The starting design is a 76-residue minibinder modelled against a LuxR family transcriptional regulator from Variovorax boronicumulans.

Target: MNEWTHDVLGRLNQASEPSEVLAQLSVASRHLGFEHCAYGLRTLVPFTRQKTLMFSTYDERWNRRYIDAGYLQVDPTVAHGVHSGTPVVWDNEVFRNAPQMWDEARSFGLRVGWAQSVFEPDARVGMLTLARSGEPLTAAEMLAKDLLLQWLVHTAHRAFCRLLGGSPLEGIEPLSERQVEVLRWTGDGKTSDAIASILGISKPTVEFHLQNAMARLGVPTKSSAAAFASRLGLLN

Starting design: MTKPLTADEAARLLEESGYDPDLARPDKPGITVDAHLVEPENGSQFVLRLDFKDADGKVLYAVPAEVDDDAARRLL

Backbone model:
């Protein structure tokens, strides 16, 4: 481990607020040859009202434009990163469906970039973005820096998650073993009658467990309880 | 649209949106925060834009956050 990585890791572990994490991310990014960095954390539930919190070192005029134009909704790196942990290197193909955003980002010096996400079981995803104005990011550079890039994305994400909180599990009482069992069968499409037969209990008892699980999860139907619990990693 | 918010309004909006309200509060001397509520041009979700500035007014970093639409509309 390089001396600078050791120092960055130590400072990230000691950070008491997110701005300190961003400062160390910026230091690490510059060591890796990038002028700018950004981190976004998205909470993936409720399904129709997902929310993203972002931190960046970008020019303030680009930050304003990005927000004003609603580019978070059309940014292809975000679209990729909410369902895949594979890295993205910026190019014309990646931005083929957002050419105006791509042109504008490049006019602010965000010409070369790399992004990768990390997923939490509790329906949160974090995405690290590194950007610069200069040299293209070649396959040789990617190979040479892959180990440190993987280290940085996971280390930064862990630090931000520790400080930001906001897990959808906060305030939800744990499901009982029986509630989990019933929801797993419900998620597989079994009726209450079938579940009662499988578990060796009465149908009213199955329905009672479902109602209690719905109450703990704060959702109005058994289908939403199964979907919500599954998304939060509670049915594994 | 864009509307400036006070620090208290930003903190309440953050809290009602599931974030730590202290995100709207600088913790270092010489750092101030400007908060704006933004309705994006394309009709996507409201964003709270937090710009953290040094004593000279230079933005050091920004923390945009997608916020709860109902809470945001109460501030309009």
């Amino acid at each position: 481990m390089n001396e600078w990585t050791h120092d960055v890791l130590g400072r990230l572990n000691q950070a008491s607020e997110p701005s300190e994490v961003l400062a160390q991310l910026s230091v690490a990014s510059r060591h890796l040859g990038f002028e700018h960095c950004a981190y976004g954390l998205r909470t993936l539930v409720p399904f129709t009202r997902q929310k993203t919190l972002m931190f960046s070192t970008y020019d303030e005029r680009w930050n304003r434009r990005y927000i004003d134009a609603g580019y978070l909704q059309v940014d292809p790196t975000v679209a990729h990163g909410v369902h895949s942990g594979t890295p993205v290197v910026w190019d014309n193909e990646v931005f083929r469906n957002a050419p105006q955003m791509w042109d504008e980002a490049r006019s602010f010096g965000l010409r070369v970039g790399w992004a990768q996400s990390v997923f939490e079981p509790d329906a949160r995803v974090g995405m690290l973005t590194l950007a610069r104005s200069g040299e293209p990011l070649t396959a040789a550079e990617m190979l040479a820096k892959d180990l440190l890039l993987q280290w940085l994305v996971h280390t930064a994400h862990r630090a931000f998650c520790r400080l930001l909180g906001g897990s959808p599990l906060e305030g939800i009482e744990p499901l009982s073993e029986r509630q989990v069992e019933v929801l797993r069968w419900t998620g597989d499409g079994k009726t209450s009658d079938a579940i009662a037969s499988i578990l060796g209990i009465s149908k009213p008892t199955v329905e009672f467990h479902l109602q209690n699980a719905m109450a703990r999860l704060g959702v109005p139907t058994k289908s939403s309880a199964a979907a919500f619990a599954s998304r939060l990693g509670l049915l594994n | 649209m864009t509307k400036p918010l006070t620090a208290d309004e930003a903190a309440r909006l953050l809290e009602e949106s599931g974030y730590d309200p202290d995100l709207a509060r600088p913790d270092k001397p010489g750092i101030t925060v400007d908060a704006h509520l933004v309705e994006p041009e394309n009709g996507s979700q409201f964003v709270l834009r937090l710009d953290f500035k040094d004593a000279d007014g230079k933005v050091l970093y920004a923390v945009p956050a997608e916020v709860d639409d109902d809470a945001a509309r109460r501030l309009l």

The binder's fourth strand pairs with a target strand, with backbone hydrogen bonds from P64 to target M54 and from E66 to target T52. Binder Y19, L23 and V63 cover target L53, while binder V38, V47, R49 and P64 gather around I67 on a target helix. Every structure here is computed, and every outcome comes from comparing models rather than from measurement.

## Design 1

What happens with N42D in a loop and A62I in the fourth strand?

Prediction: The pair is expected to help greatly. Binder N42 hydrogen-bonds to target Q73 and the G70 backbone, whereas D42 only grazes A69 and G70. Binder A62 has just marginal contacts, but the larger I62 rests against target E60 and N63. Isoleucine may fill space and favor the strand, though neither mutation is tested alone. This becomes the working design.

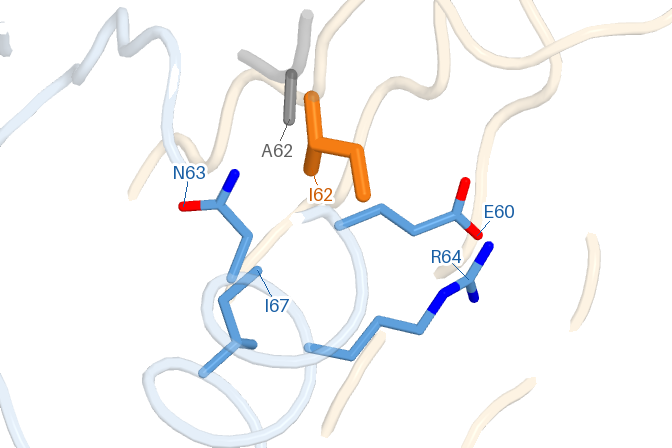
A62I near target E60, N63, R64 and I67, with the old side chain gray, the new one orange and target residues blue. Dashes in these pictures mark polar contacts in a single prediction; the text goes by what most predictions agree on, which may be fewer bonds.

## Design 2

How does the loop mutation Y19L fare together with I62T?

Prediction: Predicted affinity is much lower. The binder shifts, and L19 meets target R49 instead of L53, which also loses binder L23. T62 trades target E60 and N63 for I67 and a backbone bond to M54. Uncovering the hydrophobic L53 may be costly, but either mutation could be responsible. Neither is kept.

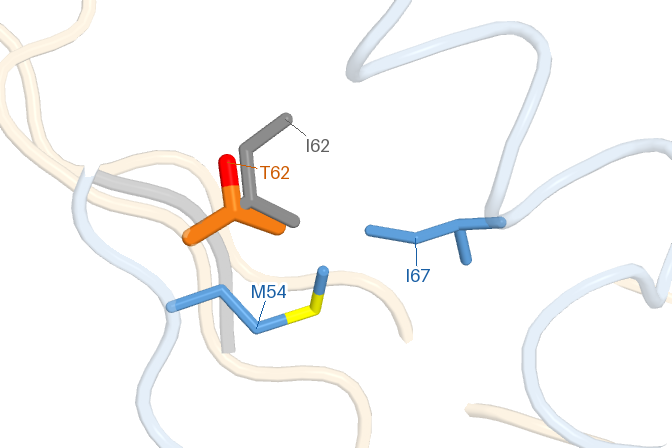
I62T with target M54 and I67, the old binder laid onto the new pose.

## Design 3

What does V63M do in the fourth strand?

Prediction: It is expected to hurt badly, so valine stays. Both side chains touch target L53 and F55, leaving the loss unexplained by contacts. A compact, branched valine may suit the strand better than a long, flexible methionine.

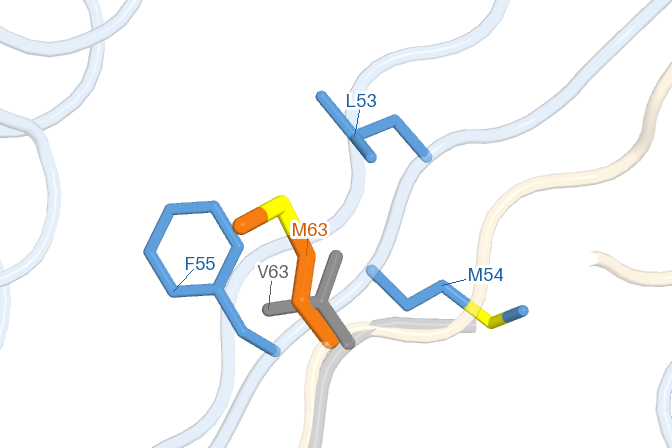
V63M beside target L53, M54 and F55.

## Design 4

What follows from S17D in the first helix?

Prediction: Expected affinity is essentially unchanged. Binder S17 already lies against target K51, and aspartate adds a salt bridge to it. The attraction may be offset by the cost of taking water away from both charges. The working design retains serine.

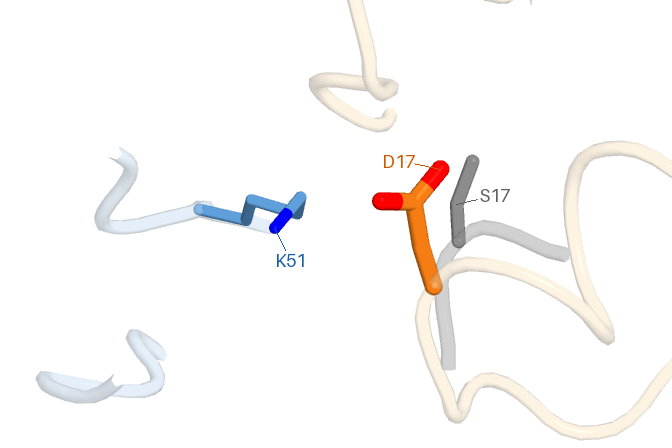
S17D next to target K51.

## Design 5

How does V38M in the second strand compare?

Prediction: Predicted affinity falls sharply, and the mutation is dropped. Methionine touches target I67 just as valine does, but elsewhere target L53 loses binder L23 and gains binder A65. The longer side chain may disturb the fit across the interface.

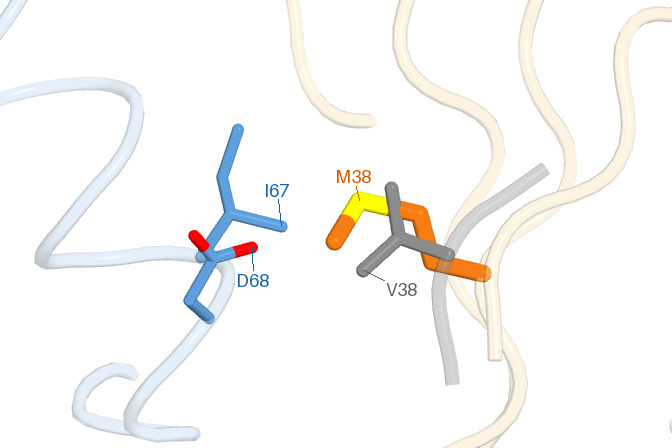
V38M near target I67 and D68.

## Design 6

What if the loop mutation E41V is combined with Y61T in the fourth strand?

Prediction: Together they are expected to hurt severely. In the working design, binder E41 forms a salt bridge with target R65 and a backbone bond with D68, while binder Y61 lies against target S19, L22 and F55. The variant cannot be placed reliably, so its contacts are unknown. Losing the charge, the ring or both could explain the result, and both original residues stay.

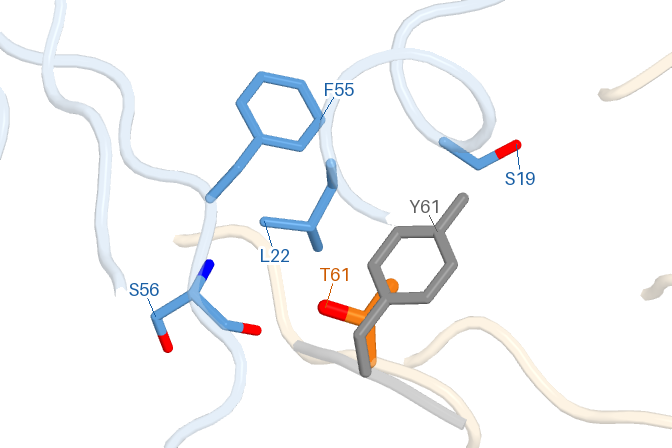
Y61T with target S19, L22, F55 and S56, the variant laid onto the earlier design's pose.

## Design 7

What is the effect of A65V in the fourth strand?

Prediction: Modelled affinity is far lower. Binder A65 brushes target T52 and L53, yet valine makes no consistent contact. The binder moves, with its Y19 and L23 leaving target L53 for R49 and K51, respectively. This suggests there is little room at position 65, and alanine remains.

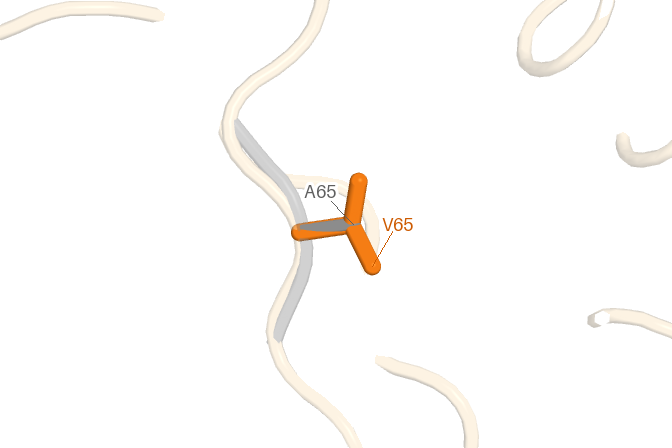
A65V, with the old binder laid onto the new pose and no target residue close enough to draw.

## Design 8

How do Y19K and A65R fare as a pair?

Prediction: They are expected to do great harm and are discarded. No dependable binding pose emerges. Binder Y19 and A65 both sit by target L53, so long, positive side chains could crowd this hydrophobic spot or repel nearby target K51. Their separate effects are unknown.

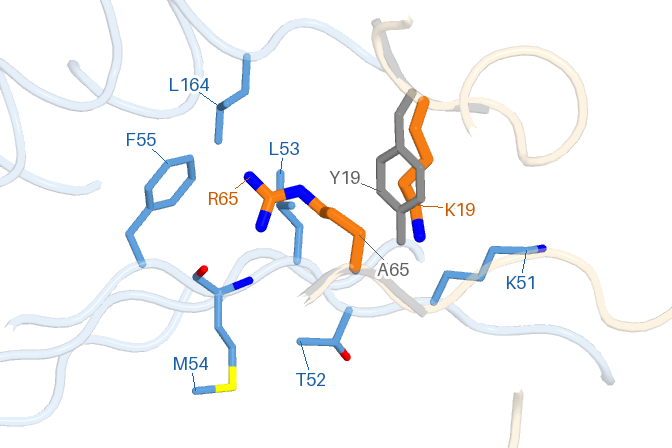
Y19K and A65R with target K51 to F55 and L164, the variant laid onto the earlier design's pose.

## Design 9

What about Y19F with V47T in the third strand?

Prediction: Predicted affinity is lower. Binder F19 keeps tyrosine's contact with target L53 and adds K51, and binder T47 still touches target I67. The contacts give no clear cause. Removing the tyrosine hydroxyl or placing a polar group beside I67 might be responsible. The working design stands.

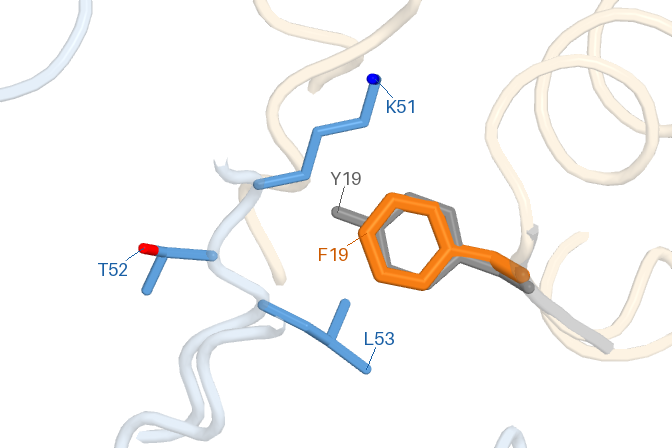
Y19F beside target K51, T52 and L53.

## Design 10

What does E66P do in the fourth strand?

Prediction: A large drop in affinity is expected. Binder E66 hydrogen-bonds to target T52 through both backbone and side chain, forms a salt bridge with target R42, and touches K51 and L72. Proline only skims target Q50, and the binder slides off L53. Lacking both a backbone NH and a charge, proline probably cannot maintain these bonds. Glutamate stays.

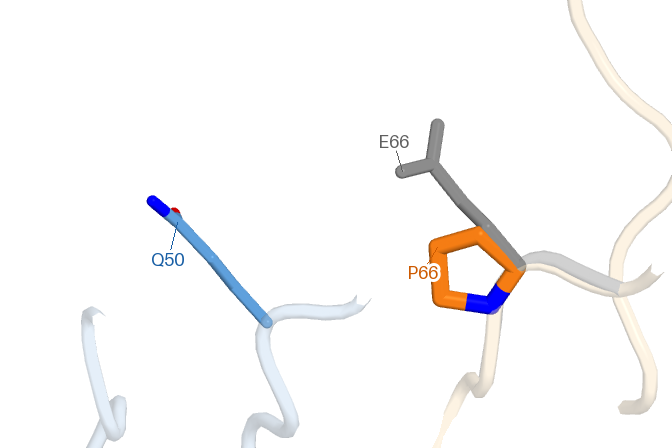
E66P near target Q50, the old binder laid onto the new pose.

## Design 11

How does the loop mutation K28Y compare?

Prediction: It is expected to make little difference. Binder K28 touches target E17, while tyrosine touches target E20 instead. This looks like an even exchange of peripheral contacts, and it is not carried forward.

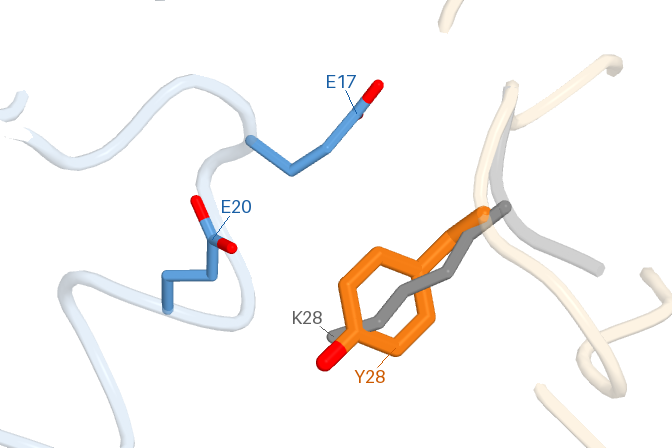
K28Y near target E17 and E20.

## Design 12

What happens with P64L in the fourth strand?

Prediction: Predicted affinity is much higher. Like proline, leucine bonds to the backbone of target M54 and contacts M54 and I67. Elsewhere, binder I62 gains a backbone bond with target S56, and binder D27 a hydrogen bond to target S19, although some contacts lapse, including binder V63 with target L53. Replacing proline restores a backbone NH and relaxes the strand's geometry, which plausibly lets the pairing extend. This becomes the working design.

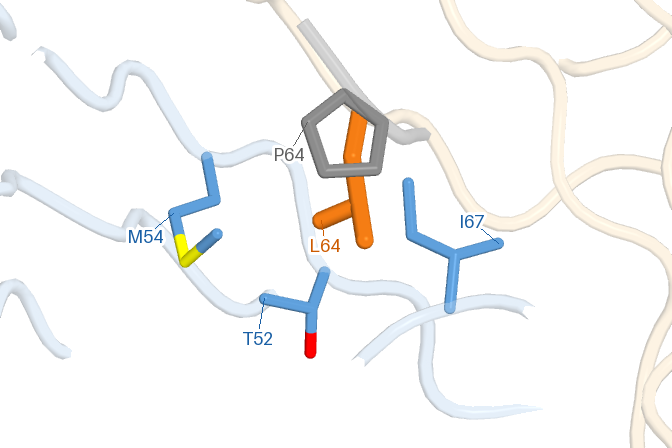
P64L with target T52, M54 and I67.

## Design 13

What follows from D42T together with I62A?

Prediction: Modelled affinity holds about level. Binder T42, like D42, makes only glancing contact with the target. Binder A62 loses isoleucine's packing against target S56 and N63 but preserves the backbone bond to S56. With L64 present, that bond may matter more than the side chain, although compensation by T42 or by a new salt bridge from binder D68 to target K51 is possible. Neither mutation is adopted.

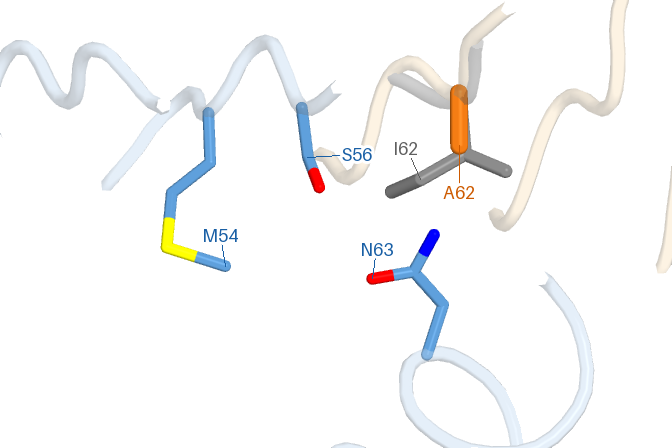
I62A beside target M54, S56 and N63.

## Design 14

How does Y61L fare with the loop mutation D68H?

Prediction: The combination is expected to hurt substantially. Binder L61 still reaches target S19 and L22 but exchanges T57 for F55. Binder D68 is only loosely near target K51, whereas H68 hydrogen-bonds to target R49. Meanwhile, binder D27 leaves target S19 and approaches the like-charged E17. Losing the ring or the negative charge could underlie the decline, and both are retained.

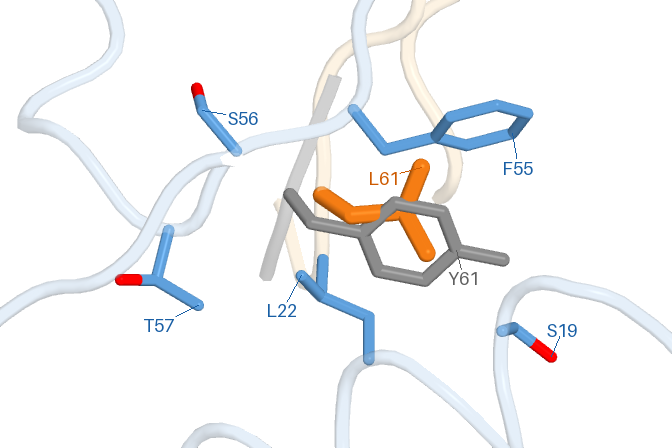
Y61L among target S19, L22, F55, S56 and T57.

## Design 15

What is the effect of L64F?

Prediction: Expected affinity stays much the same. Phenylalanine preserves leucine's backbone bond to target M54 and its contacts with M54 and I67, and also reaches target Y66. Binder Y61 loses its contact with target S19, and binder E66 some packing against T52. The site seems to accept either hydrophobic residue, and leucine stays.

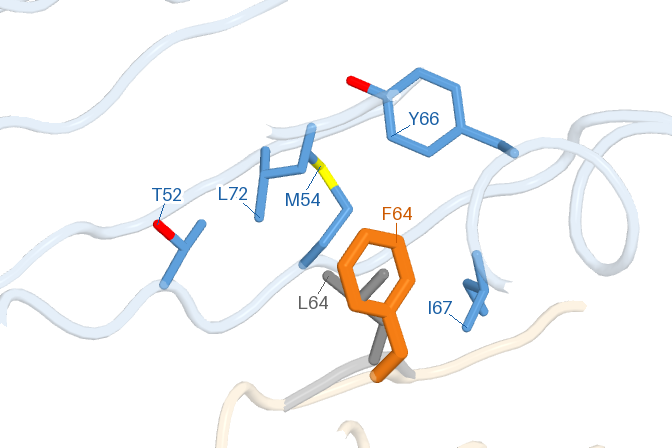
L64F with target T52, M54, Y66, I67 and L72.

## What the target wants

The best design overall is design 12, which carries N42D, A62I and P64L. Its modelled interface is confident, and its predicted affinity is far above that of the start.

Final design: MTKPLTADEAARLLEESGYDPDLARPDKPGITVDAHLVEPEDGSQFVLRLDFKDADGKVLYIVLAEVDDDAARRLL

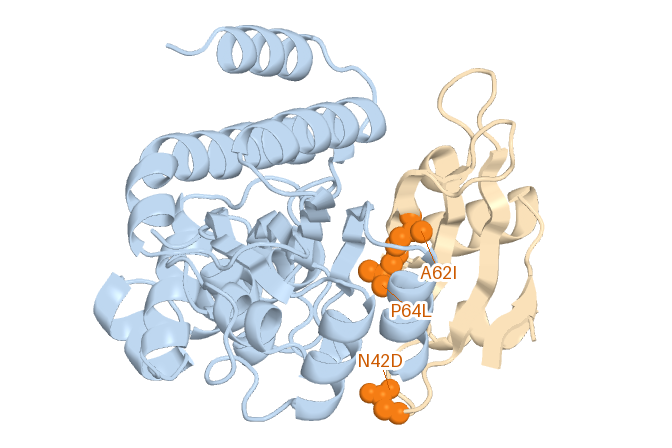
The final complex, with the target pale blue, the binder pale orange and side chains that differ from the start as orange spheres.

The predictions favor a regular binder strand whose positions 62, 64 and 66 pair with the backbone of target S56, M54 and T52. Position 64 does well with leucine or phenylalanine against target M54 and I67, and position 66 with glutamate bonding to T52. Proline is disfavored at both. Between them, the models prefer compact residues, valine at 63 and alanine at 65.

Around this strand, they favor valine at binder 38 and 47 against target I67, Y19 and L23 over target L53, Y61 by target S19 and L22, and E41 opposite target R65. Support for Y19, E41, V47 and Y61 comes from paired mutations, and L23 is never varied. Binder positions 17 and 28 appear more tolerant, as do 42 and 62 once L64 is present. The changes to avoid are added bulk at 38, 63 or 65 and any that shift the binder off target L53.